A binder for this site on a nonstructural protein from an unclassified Microviridae phage had to cover strands, helices and loops with a single surface. Hydrophobic side chains lay there among charged groups and exposed backbone, so the chemical problem was where to offer nonpolar contact and where a polar partner.

Target sequence: MNLYSIQDIKTGFLHPWLSDNDNSATRAFDSMLGSDQMMSKYPNDFRLFRIGEFNPVNAAIIPCVPTVHIVDAASILRGNDNG

Starting binder: SPYDVEITFEREEKLNENTTLYSYALRSKSGISGYASIQKYYDPKDDEIKYAANGHINNKKGIVLLGPEKAKTFDEALEIIRKQFAEEAEKLSQ

Modelled complex:
Amino acid sequence: MNLYSIQDIKTGFLHPWLSDNDNSATRAFDSMLGSDQMMSKYPNDFRLFRIGEFNPVNAAIIPCVPTVHIVDAASILRGNDNG
Amino acid sequence: SPYDVEITFEREEKLNENTTLYSYALRSKSGISGYASIQKYYDPKDDEIKYAANGHINNKKGIVLLGPEKAKTFDEALEIIRKQFAEEAEKLSQ
């Protein structure tokens, strides 16, 4: 499984979570934007990153070096005009 | 490039000492809009600069990711973005 975190450029990375892949994490992030007033009000401050891998068999954590940028909150909100 | 994609540079942001993010707005000739980024980073294991191309398109069905895909040069990363975006935009316009 992969570890994901949202960067708040003002405060740092938020608490990470696990998702199966980048598509699932992106869907989760999009859902959070719809329900979180801070992220929807200040979308230029928030970015989604893949930060590592988690092995559920032995609890090993392997960091992504570098962390991998996936999408920006602002880009998700702007892109809704594709009909 | 054989891919007819309008690419507009939006931003260069240094994420940390070893990583810079370049952000672009994309538009196809069919009118589809998208966004992309190129992550330029130093890889200490190989002692070289590498690139990762990413992007996405939003539509009513959801967000379609374009990447991630590694590249050896900045120009290769741009061409990856053009190709992936053009192919997906064509699907969405049909």
């Amino acid at each position: 499984m992969n570890l994901y975190s949202i960067q708040d450029i003002k405060t740092g990375f938020l608490h990470p979570w696990l998702s199966d892949n980048d598509n699932s994490a992106t869907r989760a992030f999009d859902s959070m934007l719809g329900s979180d007033q801070m992220m929807s009000k200040y979308p230029n401050d928030f970015r989604l990153f893949r930060i590592g891998e988690f092995n559920p068999v032995n609890a090993a954590i392997i960091p992504c070096v570098p962390t991998v940028h996936i999408v920006d909150a602002a880009s998700i909100l702007r892109g809704n005009d594709n009909g | 490039s054989p891919y007819d994609v309008e690419i507009t540079f939006e931003r260069e942001e240094k994420l940390n000492e070893n990583t810079t993010l370049y952000s672009y707005a994309l538009r196809s000739k069919s009118g589809i809009s998208g966004y992309a980024s190129i992550q330029k980073y130093y890889d200490p294991k190989d002692d070289e600069i590498k690139y990762a191309a990413n992007g996405h398109i939003n539509n009513k069905k959801g967000i379609v990711l374009l990447g991630p895909e590694k590249a050896k040069t900045f120009d290769e990363a741009l061409e990856i973005i053009r190709k992936q975006f053009a192919e997906e935009a064509e699907k969405l316009s049909q």

All structures and outcomes were computed, and changes in binding reflect only how a predictive model judged each interface. The starting binder, which presented mainly strands to the target, was the first parent.

The first variant had lysine in place of Glu10, glutamine in place of Ser37, aspartate in place of Asn54 and threonine in place of Asn58, and came out behind in the prediction. Lys10 lost the salt bridge to target Arg78, while Gln37 and Asp54 both hydrogen-bonded to target His69. Thr58 exchanged a bond to the target's Ile76 backbone for bonds to Gly79 and Asp81. Charge reversal may have contributed, but no mutation was isolated.

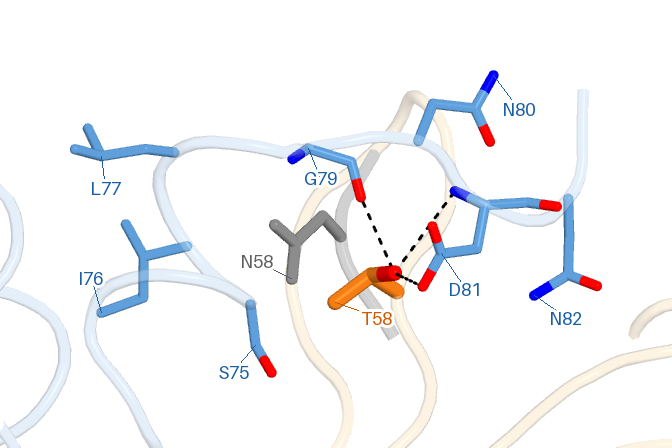
Threonine in place of Asn58 beside target residues Ser75 to Asn82, with the old side chain gray, the new one orange and the target blue. Dashes in these pictures mark polar contacts in a single prediction; the text counts only contacts that most of the models share.

Tyrosine in place of Lys60 left the prediction about level. The loop lysine had touched target Gly83 and bonded to its backbone, whereas tyrosine found no lasting partner. That contact at the target's tip apparently mattered little.

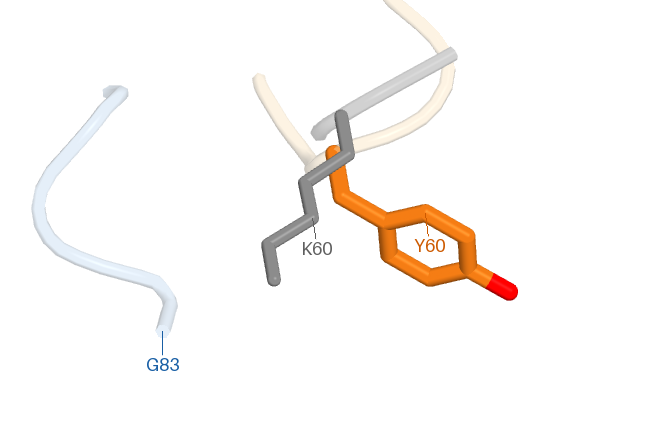
Tyrosine in place of Lys60, with target Gly83.

With lysine in place of Gln39, on the third strand, the binder fell behind in the prediction. Glutamine, whose amide can both donate and accept hydrogen bonds, had linked the backbones of target Thr67 and His69. Lysine, only a donor, kept the Thr67 bond alone. Binder Ser37 also lost its bond to His69, although Asn54 gained one to the target's Ile70 backbone. A positive charge may have been poorly accommodated against this strand.

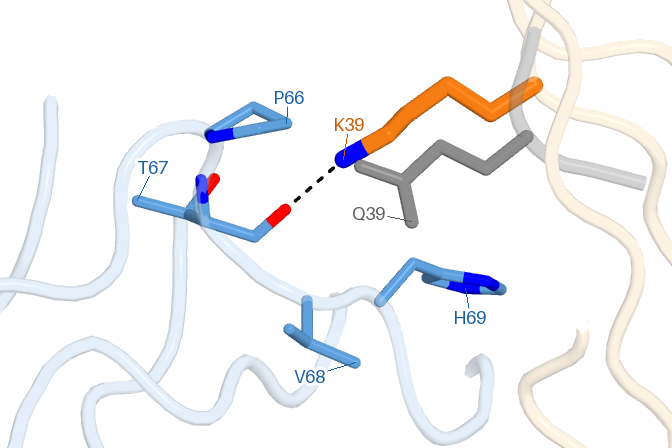
Lysine in place of Gln39, with target Pro66 to His69.

Asparagine in place of Glu13, leucine in place of His56, valine in place of Ile57 and phenylalanine in place of Leu65 together came out behind. The binder adopted a different pose. Residue 13 left target Arg47 for the helix around Ile76, while residues 56 and 65 abandoned their original partners for target Met32. Val57 made no stable contact. The original fit seemed disrupted, though by which mutation was unclear.

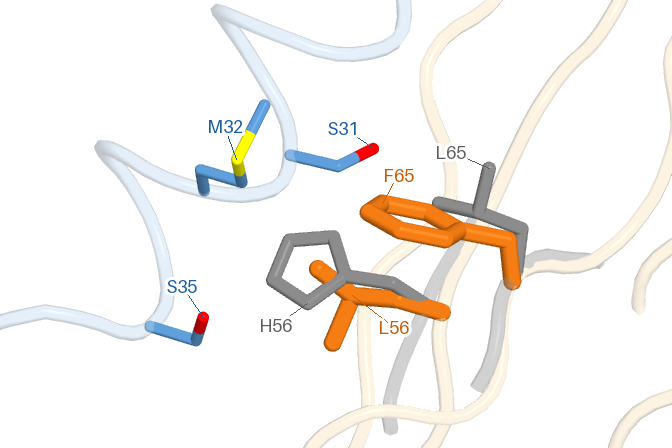
Phenylalanine in place of Leu65 and leucine in place of His56 near target Ser31, Met32 and Ser35, with the old binder overlaid on the new pose.

Glutamine in place of Glu13 made no appreciable difference to the prediction. The first strand's salt bridge to target Arg47 became a hydrogen bond with some packing, suggesting that a neutral polar group of the same reach sufficed.

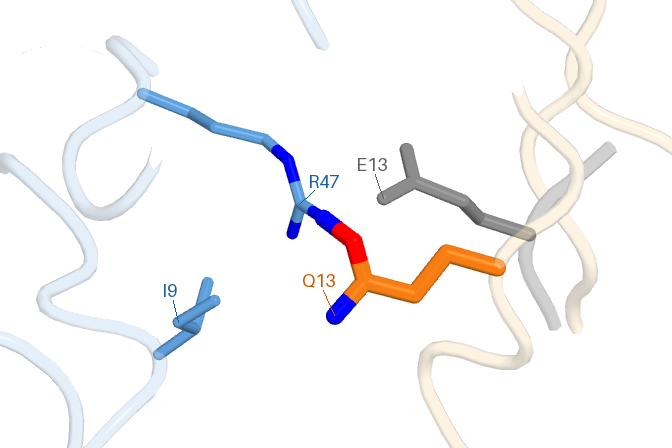
Glutamine in place of Glu13, with target Ile9 and Arg47.

A variant with tyrosine in place of Asn54 drew level with the parent. This fourth-strand residue gave up its bond to the target's His69 backbone, but the larger side chain bonded to Asp22 and lay against Val68 and Ile70. Binder Ser37 lost its His69 bond as well, so gains and losses may have cancelled.

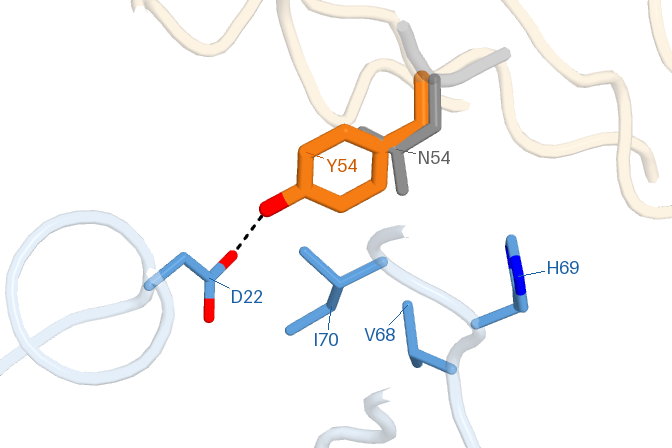
Tyrosine in place of Asn54, with target Asp22, Val68, His69 and Ile70.

Tryptophan in place of Tyr35, tyrosine in place of Asn58, glutamine in place of Lys60 and histidine in place of Ile63 put the binder behind in the prediction. The original residues had all met the target between Ser75 and Gly83, with Ile63 also reaching Thr26 and Asp30. Three new aromatic side chains might have crowded this region, but the binder could not be placed reliably enough to tell.

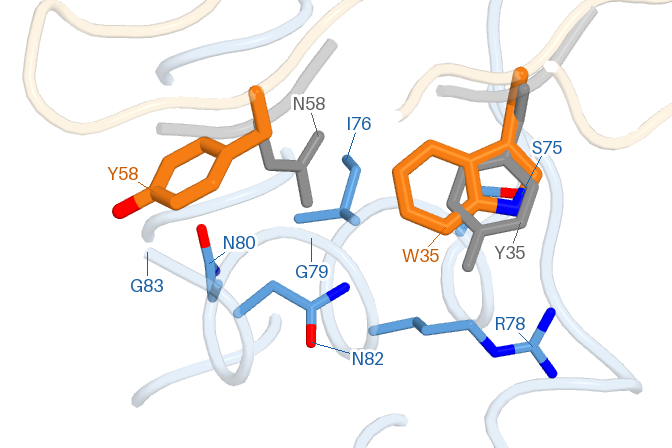
Tyrosine in place of Asn58 and tryptophan in place of Tyr35, with target residues including Ser75, Ile76, Arg78 and Asn82.

The variant with lysine in place of Glu13, phenylalanine in place of both Leu15 and Leu65, and leucine in place of Asn58 came out far behind. Again the pose was uncertain. Lysine put a positive charge where glutamate had paired with target Arg47, and Leu58 lacked the amide that had bonded to the target backbone. The phenylalanines added bulk where leucines had met target Phe49 and Ile70. Any of these could have contributed.

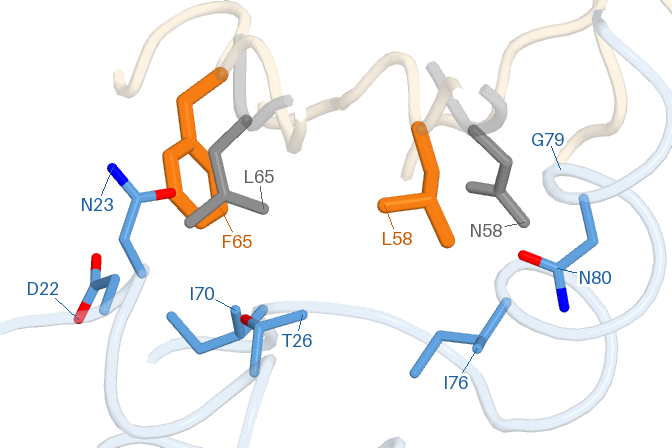
Phenylalanine in place of Leu65 and leucine in place of Asn58, with target residues including Asp22, Thr26, Ile70 and Ile76.

Valine in place of Ile63, on the fifth strand, neither gained nor lost ground. One carbon smaller, it still rested on target Thr26 and Ile76, and the missing contact with Asp30 appeared dispensable.

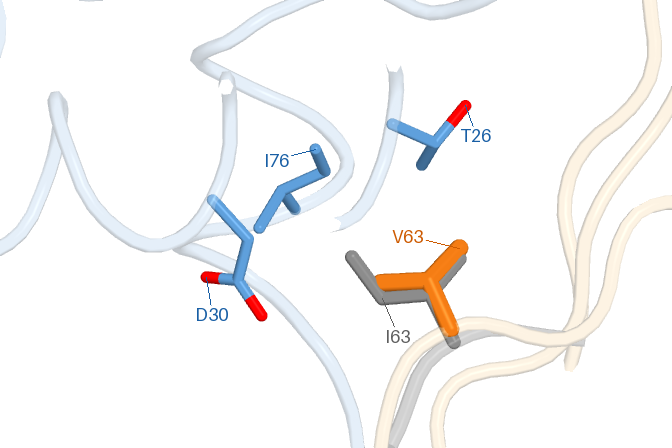
Valine in place of Ile63, with target Thr26, Asp30 and Ile76.

The prediction was also about even for leucine in place of Tyr35. The ring had lain against target Ser75 and Arg78, whereas leucine only grazed Asp72 and Ser75. Binder Glu10 and Arg11 lost their salt bridges to Arg78 and Asp72, and Asn58 its bond to Ile76. New contacts from binder Tyr41, Ala52 and His56 to target Val65, Pro66 and Ile70 may have compensated.

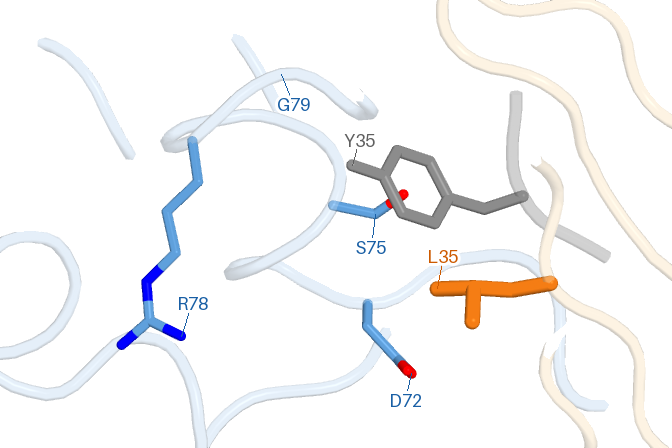
Leucine in place of Tyr35, with target Asp72, Ser75, Arg78 and Gly79.

Lysine in place of Tyr35, threonine in place of Asn54, isoleucine in place of Asn58 and valine in place of Ile63 jointly kept pace with the parent. Lys35 scarcely reached target Ser75, Val63 retained only Thr26, and the same two salt bridges disappeared. Thr54 preserved the bond to the target's His69 backbone, while Ile58 packed against Ser75 and Ile76 and kept the main-chain bond to Asn82. Asparagine was thus not indispensable at 58, at least in this combination.

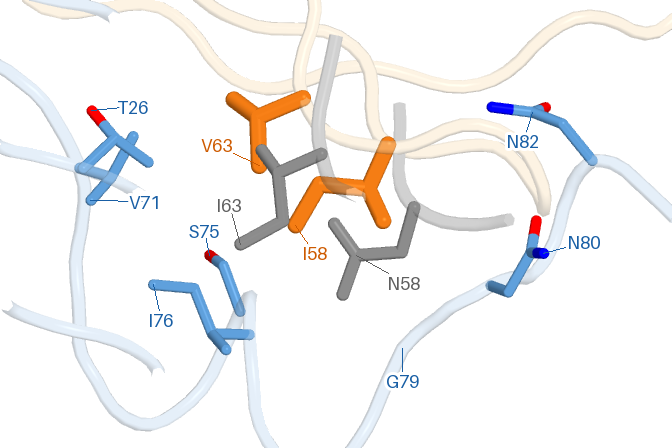
Isoleucine in place of Asn58 and valine in place of Ile63, with target residues including Thr26, Ser75, Ile76 and Asn82.

Arginine in place of Leu15, alanine in place of Leu21, serine in place of Tyr35 and phenylalanine in place of Leu65 finished behind in the prediction. The pose shifted. Arg15 still touched target Phe49 and bonded to His69, but brought its charge close to Arg47. The shortened residues 21 and 35 lost their contacts, and Phe65 no longer reached target Thr26. Repulsion and lost packing were both plausible causes.

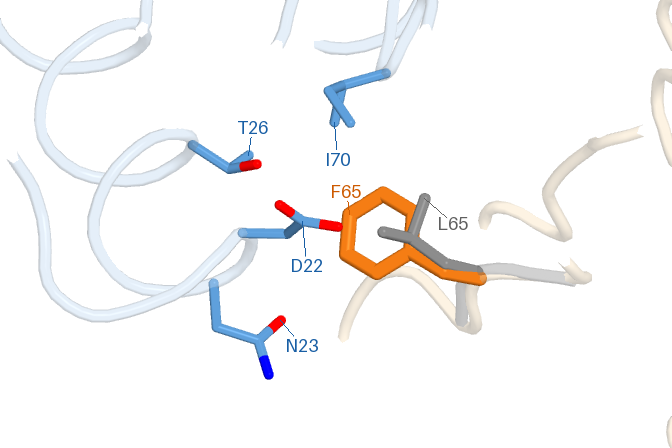
Phenylalanine in place of Leu65 near target Asp22, Asn23, Thr26 and Ile70, with the old binder overlaid on the new pose.

Methionine in place of Gln39 came out roughly even. It surrendered both hydrogen bonds to the target backbone and settled against target Pro66. Since lysine had kept one bond yet fared worse, the earlier setback more likely arose from charge than from lost bonding alone.

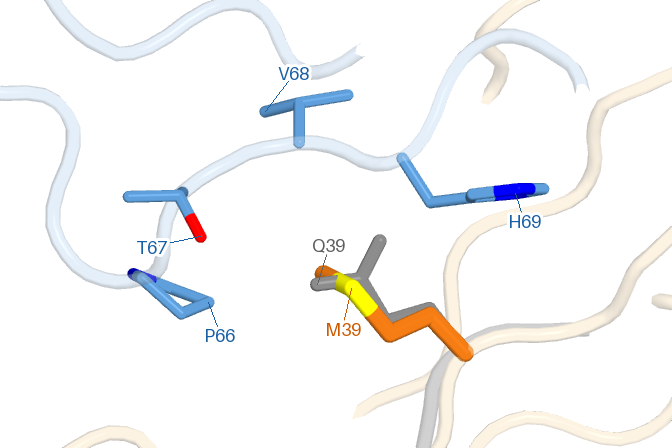
Methionine in place of Gln39, with target Pro66 to His69.

Leucine in place of Ala52 came out ahead in the prediction. Alanine's methyl group, on the fourth strand, had made no consistent contact, but leucine reached target Val68. The gain probably came from covering this nonpolar side chain without sacrificing an existing interaction. This variant became the parent.

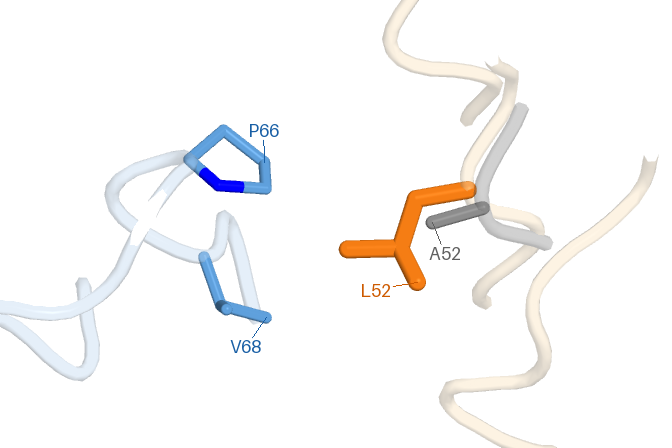
Leucine in place of Ala52, with target Pro66 and Val68.

Against that parent, tryptophan in place of Glu10, phenylalanine in place of Tyr41, methionine in place of His56 and glutamate in place of Asn58 fell far behind. Trp10 lost the salt bridge to target Arg78 and only brushed Asp72. Phe41 and Met56 maintained packing on target Pro66 and Val71, respectively. Glu58 lost bonds to target Ile76 and Asn80 and placed a negative charge near Asp30, making it a likely but unproven culprit.

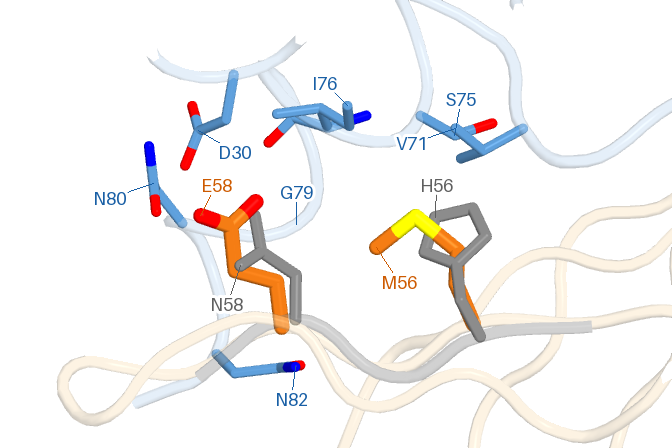
Glutamate in place of Asn58 and methionine in place of His56, with target residues including Asp30, Val71, Ser75 and Ile76.

Lysine in place of Ser33, phenylalanine in place of Tyr41, threonine in place of Asn54 and glycine in place of Asn59 moved ahead of the parent in the prediction. Lys33, on the third strand, kept the main-chain bond to target Asn82 and added a salt bridge to Asp81 and a bond to the Arg78 backbone. Phe41 stayed on target Pro66, Thr54 traded its His69 bond for packing on Ile70, and Gly59 gave up a marginal contact with Asn82. The lysine offered an attractive explanation, but was never tested alone. All four mutations were retained.

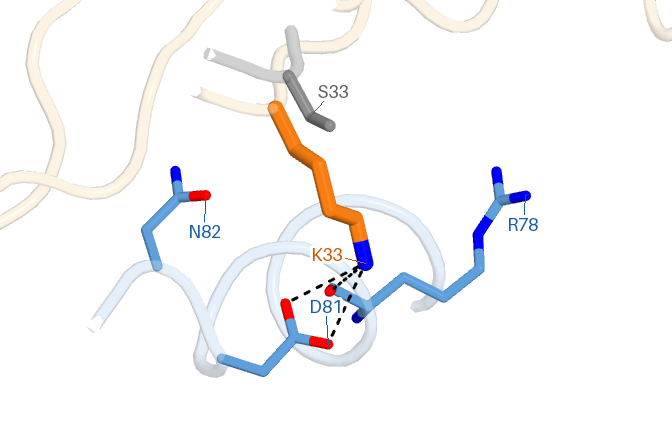
Lysine in place of Ser33, with target Arg78, Asp81 and Asn82.

This variant, carrying Leu52 as well, was the best overall, far ahead of the starting binder in the prediction and with a confidently modelled interface.

Final binder: SPYDVEITFEREEKLNENTTLYSYALRSKSGIKGYASIQKFYDPKDDEIKYLATGHINGKKGIVLLGPEKAKTFDEALEIIRKQFAEEAEKLSQ

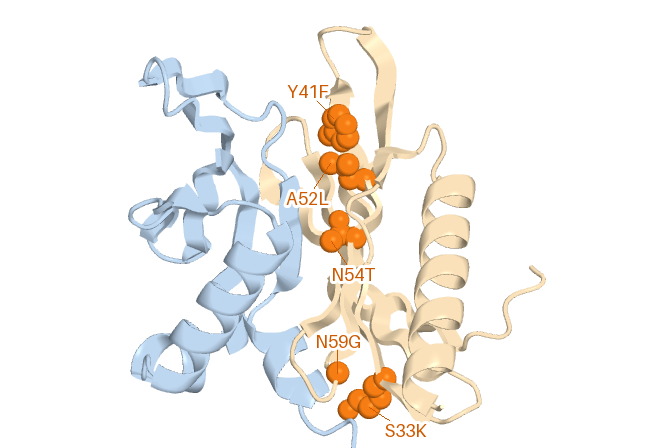
The final complex, with the target pale blue, the binder pale orange and side chains that differ from the start as orange spheres.

The predictions favored nonpolar cover along the target's strand and adjoining loop, most clearly from binder Leu52 on Val68, accompanied by Phe41 on Pro66 and Thr54 on Ile70. At the target's tail, the preferred design offered Lys33 to Asp81 and Asn58 to the backbone. Elsewhere, binder Leu15 and Leu21 covered target Phe49 and His69, while Ile63 and Leu65 met the helix bearing Thr26. Neutral side chains, glutamine or methionine, suited binder position 39, glutamate or glutamine suited 13, and either isoleucine or valine served at 63. The contacts of binder residues 35 and 60, and the salt bridges of 10 and 11, appeared negotiable.

The predictions disfavored lysine at binder position 39. On evidence from combined mutations only, they also argued against phenylalanine at 65, positive charge near target Arg47 and negative charge near target Asp30.